Target: small ribosomal subunit protein uS10.

Target sequence: MAGQKIRIRLKAYDHEAIDASARKIVETVTRTGARVVGPVPLPTEKNVYCVIRSPHKYKDSREHFEMRTHKRLIDILDPTPKTVDALMRIDLPASVDVNIQ

Starting minibinder sequence: DEYEYESEEEAEEFLRRTGQRRWYEQLYRIVARFARRERRRGRDSEDLREYERMMARLRLLIRRA

A model of the two together, with the target as the first chain:
């Protein structure tokens, strides 16, 4: 690839929030003329947590639950100053973790 | 204490502002990378000027967040 690239990684527990944020990023960047690859779903991270429902010692009342972390990858190819300016203006929800490189 | 949050609204606003600051900091690093490339290439300075203006603006946004 001859030009510059911006790579955006999204993570969220709420799949609706991550898809909405990904869509907003893609639409915004596309309006600036840059090429977009994605959003590509990455493997969902699953964490299993154990919580104690009862403090009493003579009975084990543990429960297990899982948290799924949804991930999306977006590549922006040949971004221009307009592209970066548009990204500066995006307002992303607190529920979506965004890493950009 | 600046971290006392009396409501869900206050906590959500704090997290949103923290996320915005991190977003601007990451964008600053990207723009700095693009500016360095423009300088090395010895190319038309218009894009370089735009990137330098963006870095100045991002510094202000980071301070306000």
């Amino acid at each position: 690839m001859a030009g510059q690239k911006i790579r955006i990684r999204l993570k969220a527990y709420d799949h609706e929030a991550i898809d909405a944020s990904a869509r907003k990023i893609v639409e915004t960047v596309t309006r600036t003329g840059a090429r977009v690859v994605g959003p590509v779903p990455l493997p969902t991270e699953k964490n299993v947590y154990c919580v104690i429902r009862s403090p009493h010692k003579y009975k084990d009342s543990r429960e297990h639950f899982e948290m799924r972390t949804h991930k999306r990858l977006i590549d922006i190819l040949d971004p221009t100053p307009k592209t970066v300016d548009a990204l500066m203006r995006i307002d992303l929800p607190a529920s979506v973790d965004v890493n950009i490189q | 204490d600046e971290y006392e949050y009396e409501s869900e609204e206050e906590a959500e606003e704090f997290l949103r502002r923290t996320g915005q600051r991190r977003w601007y900091e990451q964008l600053y690093r990207i723009v700095a990378r693009f500016a360095r490339r423009e300088r090395r290439r010895g190319r038309d300075s218009e894009d370089l000027r735009e990137y330098e203006r963006m870095m100045a603006r991002l510094r202000l946004l980071i301070r306000r967040a």

All structures and changes in binding described here come from computation, not measurement.

## Candidate 1

The starting binder receives p.Trp23Ile + p.Arg59Glu, in helices 1 and 2 respectively, and predicted affinity increases. Trp23 lies against target Leu87, Leu92, Val98 and Ile100 and hydrogen-bonds to the Leu87 backbone. The smaller Ile23 keeps only Val98, while binder Leu27 now reaches target Ile100. Position 59 has no lasting contact in either form. Removing the bulky ring may let helix 1 settle differently, but the swaps cannot be credited separately. Both are carried forward.

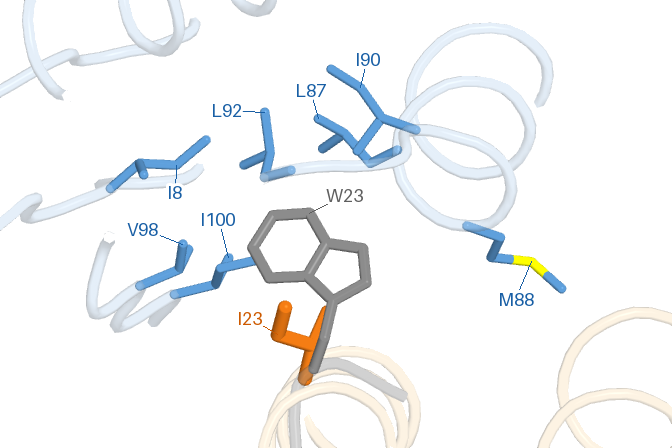
Binder p.Trp23Ile, with the old side chain in gray, the new one in orange, and target residues including Leu87, Leu92, Val98 and Ile100 in blue. These views use one predicted model apiece and draw its polar contacts as dashes; the text follows the consensus of the predictions, so the two can differ.

## Candidate 2

In helix 1, p.Gln26Val + p.Phe34Gln is predicted to be severely damaging relative to the best design so far. The variant cannot be placed reliably, so only the old contacts offer clues. Binder Gln26 rests on target Asn99 and Ile100 and hydrogen-bonds to the Ile100 backbone, which a valine side chain cannot do. Phe34 sits among target Gln4, Ile6, Pro79 and Val84, a largely nonpolar patch that probably suits glutamine poorly. Neither swap is kept.

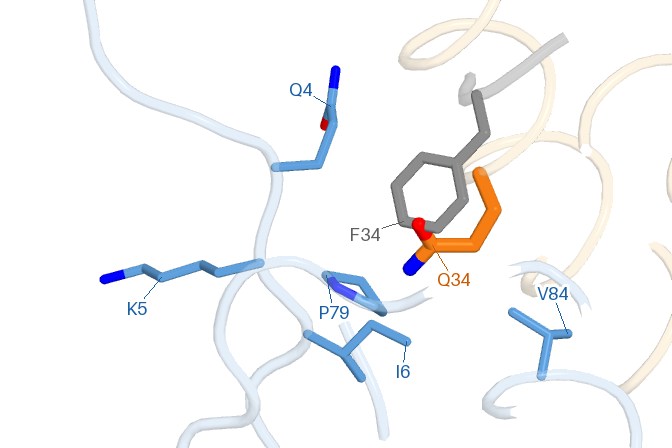
Binder p.Phe34Gln, overlaid on the earlier design's pose, with target Gln4, Ile6, Pro79 and Val84.

## Candidate 3

Pairing p.Gln26Glu + p.Tyr51Trp, one in each helix, is predicted to diminish binding. Glu26 preserves the glutamine's contacts and adds a hydrogen bond to target Asn99. Trp51 spreads from target Pro81 onto Thr80 and Val84. Binder Arg57 gains a salt bridge to target Asp85, while Phe34 loses Val84. These mostly added contacts do not explain the decline, and the pair is dropped.

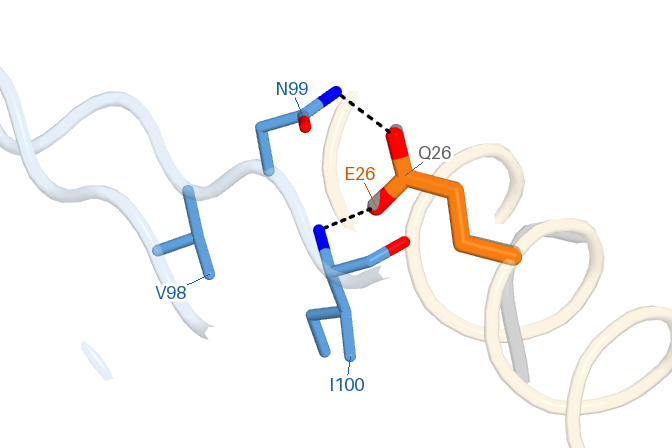
Binder p.Gln26Glu beside target Val98, Asn99 and Ile100.

## Candidate 4

With p.Arg33Gln + p.Phe34Tyr, adjacent in helix 1, predicted affinity decreases sharply. No trustworthy bound arrangement emerges. In the best design so far, Arg33 hydrogen-bonds to target Gln4, and a shorter glutamine might not reach. Tyrosine retains the ring of Phe34 but adds a hydroxyl that may be hard to accommodate near target Ile6 and Pro79. Either swap could be responsible, and both are set aside.

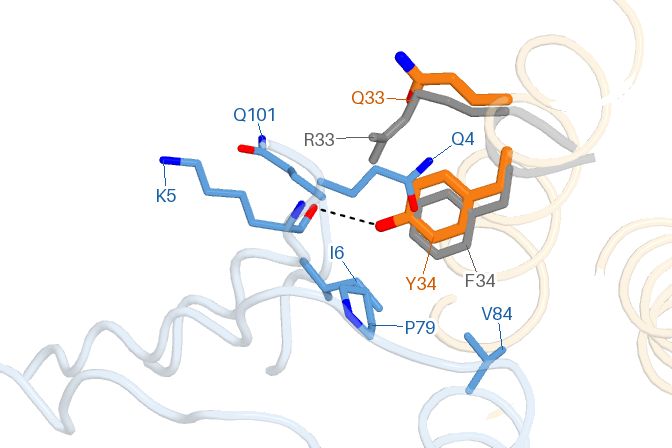
Binder p.Arg33Gln + p.Phe34Tyr with target Gln4, Lys5, Ile6, Pro79 and Gln101.

## Candidate 5

The single swap p.Arg37Ile, late in helix 1, is predicted to boost binding. Arg37 leans only on target Gln4, whereas Ile37 also meets Met1. Binder Phe34 gains Met1 and gives up Val84, and binder Arg41 forms a hydrogen bond to the backbone of target Ala2. A compact hydrophobic side chain plausibly gives the target's N-terminal methionine a better resting place than a charged one does. This becomes the best design so far.

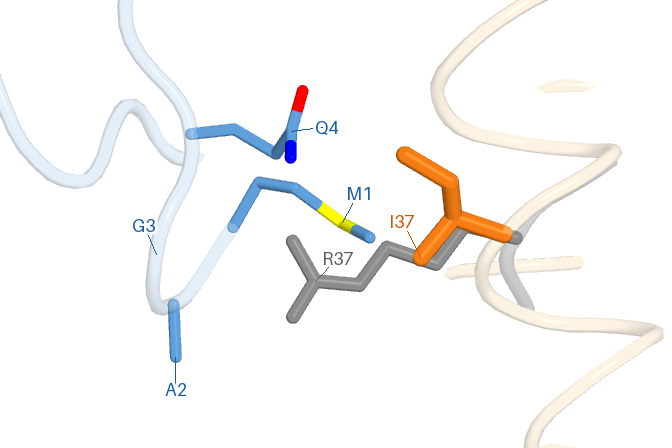
Binder p.Arg37Ile next to target Met1, Ala2, Gly3 and Gln4.

## Candidate 6

The combination p.Ile30Val + p.Phe34Gly + p.Glu50Thr, spanning both helices, is predicted to diminish binding greatly. Gly34 only grazes target Gln4, where the ring covered Met1, Gln4, Ile6 and Pro79. Binder Ile37 and Glu38 also lose Met1. Val30 gives up target Ile100 but gains a backbone hydrogen bond to Gln4, and Thr50 stays on target Pro81. The missing ring and glycine's tendency to loosen helices are likely causes, though neither is isolated. The swaps are discarded.

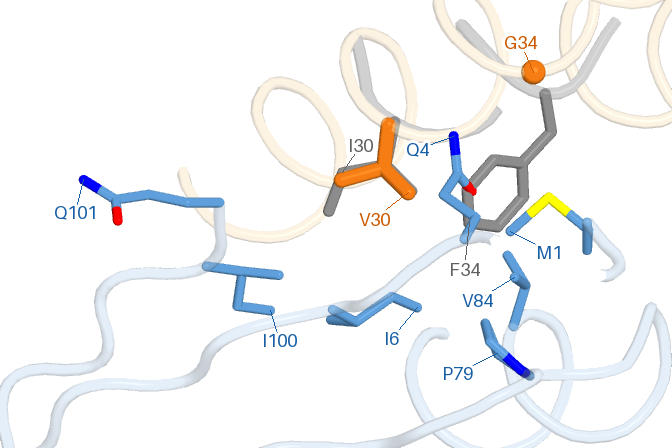
Binder p.Ile30Val + p.Phe34Gly with target Met1, Gln4, Ile6, Pro79 and Ile100.

## Candidate 7

Helix 1 takes p.Ile23Met + p.Leu27Val + p.Phe34Ile, and predicted affinity decreases. Met23 reaches target Ile100 as well as Val98. However, Val27 keeps only target Met88, losing Leu87 and Ile100, and Ile34 holds target Gln4 and Ile6 without Met1 or Pro79. All the new residues are hydrophobic, which suggests that reach and shape also matter on this face. None is retained.

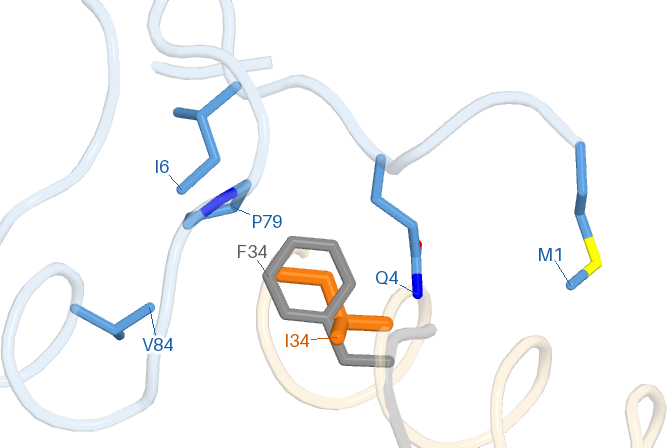
Binder p.Phe34Ile among target Met1, Gln4, Ile6, Pro79 and Val84.

## Candidate 8

On its own, p.Met54Leu in helix 2 is predicted to be tolerated, leaving binding about the same. Leucine maintains the methionine's contacts with target Pro81, Val84 and Asp85 and adds Met88. Elsewhere, binder Arg41 loses its hydrogen bond to the target Ala2 backbone. Either nonpolar side chain seems to fit against this target helix. The best design so far keeps Met54.

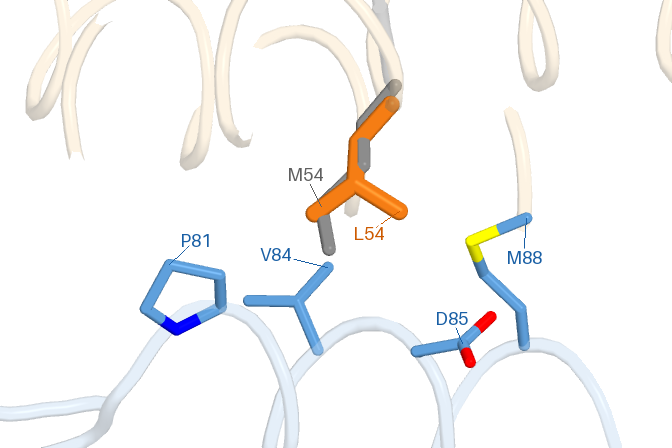
Binder p.Met54Leu facing target Pro81, Val84, Asp85 and Met88.

## Candidate 9

Introducing p.Leu27Gln + p.Phe34His into helix 1 is predicted to be highly damaging. The modelled complex is too uncertain to show new contacts. Beforehand, Leu27 nestles against target Leu87, Met88 and Ile100, and Phe34 against Met1, Gln4, Ile6 and Pro79. Both replacements are more polar, and burying them on these mostly greasy surfaces would probably cost hydrogen bonds to water with little in return. The pair is rejected.

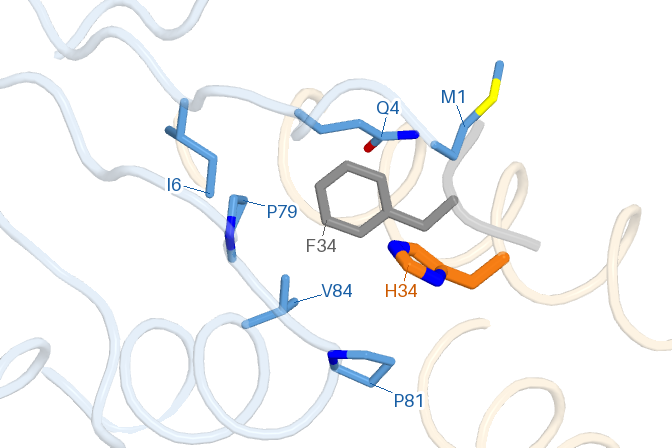
Binder p.Phe34His with target Met1, Gln4, Ile6 and Pro79.

## Candidate 10

Together, p.Gly19Ala + p.Arg43Glu + p.Met54Leu are predicted to be advantageous. Leu54 again adds target Met88 to Pro81, Val84 and Asp85. Binder positions 19, in helix 1, and 43, in the loop, have no persistent target contact before or after. Since Leu54 alone makes little difference in candidate 8, the gain presumably involves one or both of the other swaps. Alanine may steady the helix, and glutamate may ease repulsion in an arginine-rich stretch, but the contacts cannot settle this. All three enter the best design so far.

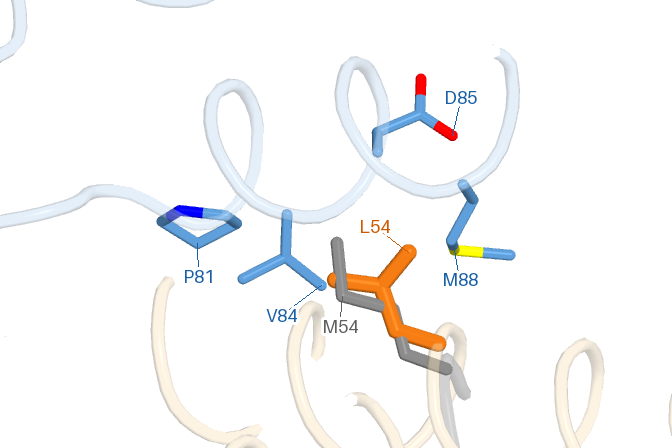
Binder p.Met54Leu alongside target Pro81, Val84, Asp85 and Met88.

## Candidate 11

After p.Ile30Thr + p.Phe34Asn in helix 1, predicted affinity decreases steeply. Ile30 spans target Ile6, Ile100 and Gln101, but Thr30 touches only Ile6. Asn34 retains just Gln4 from the ring's partners. Binder Arg33 loses its hydrogen bond to target Gln4, and binder Ile37 and Glu38 let go of Met1. Smaller polar residues appear unable to cover the target's strands and N-terminus. Neither swap goes forward.

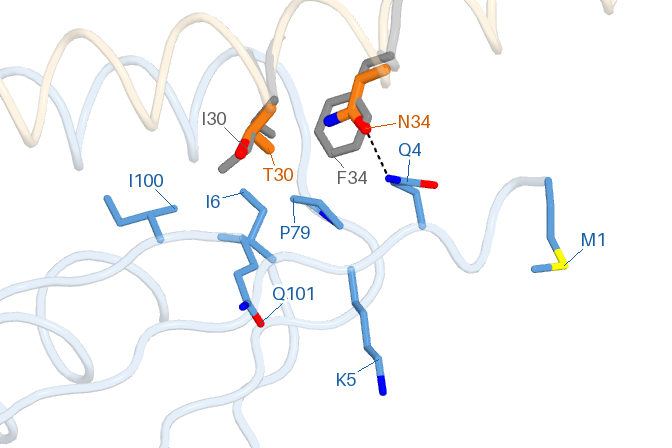
Binder p.Ile30Thr + p.Phe34Asn with target Met1, Gln4, Ile6, Ile100 and Gln101.

## Candidate 12

Made alone, p.Phe34Val in helix 1 is predicted to diminish binding. Valine still touches target Met1 and Gln4 but falls short of Ile6 and Pro79, and binder Ile37 loses Gln4. This candidate isolates position 34: hydrophobic character alone does not replace phenylalanine, probably because the ring's reach links the target's N-terminus with its Pro79 loop. Phe34 stays.

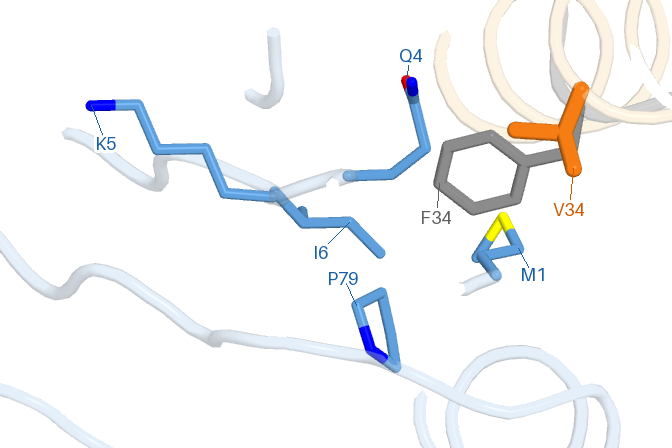
Binder p.Phe34Val near target Met1, Gln4, Ile6 and Pro79.

## Candidate 13

The swaps p.Ala19Asp + p.Tyr51Arg, in helices 1 and 2, are predicted to be very damaging. Tyr51 contacts target Met1 and Pro81, while Arg51 keeps only Pro81. Binder Phe34 also loses Met1, Ile23 loses target Val98, and Arg33 no longer bonds to target Gln4. Asp19, like alanine, has no stable target contact. A charge beside Met1 could disturb the packing, or aspartate could weaken helix 1. Both swaps are left behind.

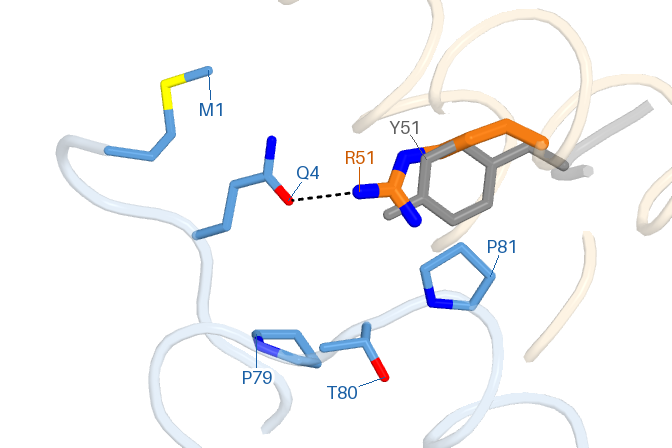
Binder p.Tyr51Arg with target Met1, Pro79, Thr80 and Pro81.

## Candidate 14

With p.Ile30Val alone in helix 1, predicted affinity is essentially unchanged. Valine, shorter by a carbon, stays on target Ile6 and Gln101 and loses Ile100. That contact seems dispensable, perhaps because binder Gln26 and Leu27 also cover Ile100. The result also suggests that Val30 is not the main problem in candidate 6. The best design so far retains Ile30.

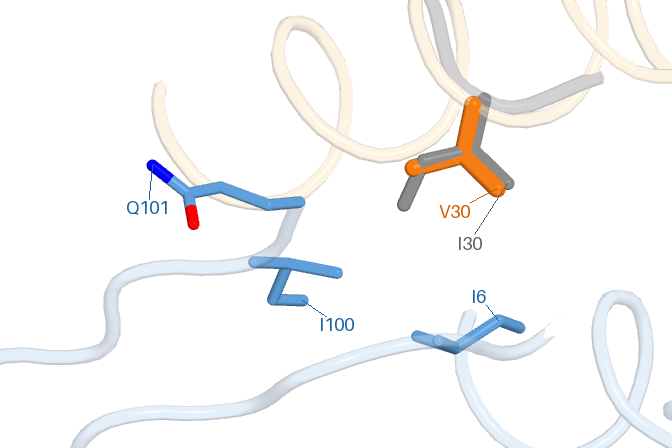
Binder p.Ile30Val beside target Ile6, Ile100 and Gln101.

## Candidate 15

The set p.Gln20Ala + p.Glu50Gln + p.Leu58Ala is predicted to be tolerated, with no clear change in binding. Position 20, in helix 1, has no regular target partner either way. In helix 2, Gln50 rests on target Pro81 as glutamate does, so the charge there seems unnecessary. Ala58 nearly loses the leucine's contact with target Met88, while binder Arg53 gains a salt bridge to target Asp85, possibly compensating. The set is not adopted.

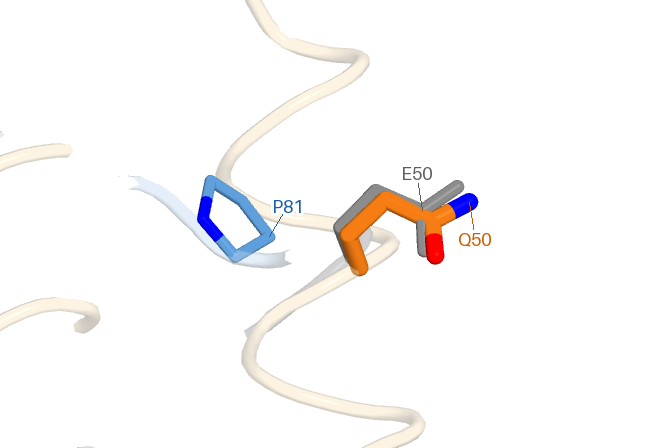
Binder p.Glu50Gln next to target Pro81.

## Candidate 16

Near the start of helix 2, p.Asp47Tyr leaves predicted affinity about level. Aspartate and tyrosine both lie against target Pro81, and the larger ring finds no further partner. That such different side chains perform alike suggests a permissive position at the edge of the interface. Asp47 remains.

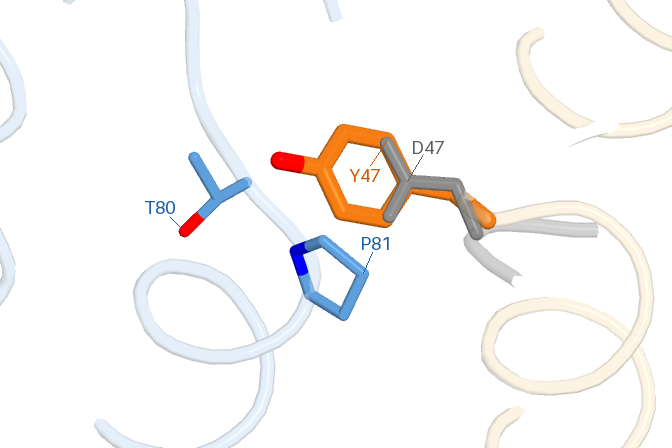
Binder p.Asp47Tyr with target Thr80 and Pro81.

## Candidate 17

Across both helices, p.Arg33Tyr + p.Phe34Glu + p.Leu54Ala is predicted to diminish binding drastically. The binder's position on the target becomes uncertain, so new contacts cannot be assigned. The swaps remove the arginine that bonds to target Gln4, replace the ring over target Ile6 and Pro79 with a charge, and shorten the side chain facing target Val84 and Met88. Each could contribute, and none is kept.

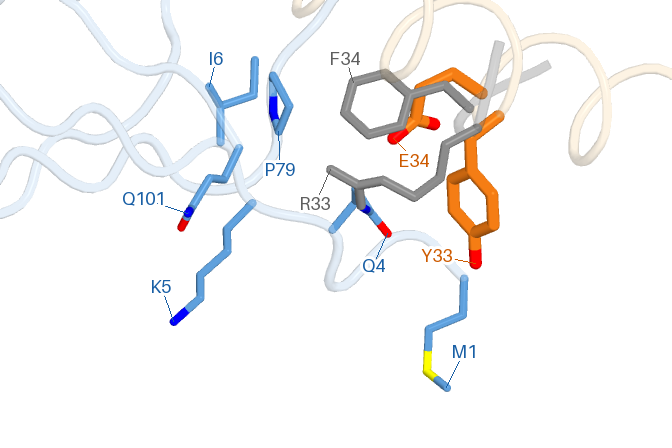
Binder p.Arg33Tyr + p.Phe34Glu with target Met1, Gln4, Ile6, Pro79 and Gln101.

## The resulting design

Candidate 10 is the best overall, carrying p.Gly19Ala + p.Trp23Ile + p.Arg37Ile + p.Arg43Glu + p.Met54Leu + p.Arg59Glu. It is predicted to bind far better than the starting design, and its interface is modelled with confidence.

Final sequence: DEYEYESEEEAEEFLRRTAQRRIYEQLYRIVARFARIERRRGEDSEDLREYERLMARLELLIRRA

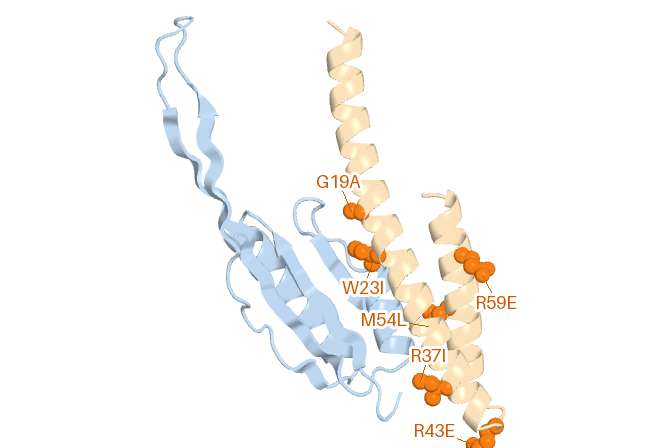
The whole final complex, with the target in pale blue, the binder in pale orange, and side chains that differ from the start as orange spheres.

## What this target wants

The predictions favor a hydrophobic stripe along binder helix 1. The clearest preference is for phenylalanine at 34, against target Met1, Gln4, Ile6 and Pro79. Every candidate that replaces it fares worse, although only valine is tested alone. Isoleucine is favored over arginine at 37, beside target Met1. Position 30 accepts isoleucine or valine over target Ile6. Leu27, on target Leu87, Met88 and Ile100, and Ile23, on Val98, complete the stripe, with support only from combined swaps.

Polar binder residues flank this stripe in the favored model: Arg22 pairs with target Asp97, Gln26 bonds to the Ile100 backbone, and Arg33 bonds to Gln4. Their individual contributions are untested.

On helix 2, the predictions favor leucine or methionine at 54 against the target helix around Val84, and keeping Tyr51 by target Met1 and Pro81. Binder positions 47, 50 and 58 look more forgiving. Away from the interface, Ala19, Glu43 and Glu59 belong to advantageous combinations, but their separate roles are unresolved.

The predictions argue against shrinking the side chains at binder positions 27 and 34, and against placing polar or charged groups within the hydrophobic stripe. They also give no reason to add bulk merely for extra contacts, since tryptophan at 23 or 51 touches more of the target yet belongs to the design with weaker predicted binding.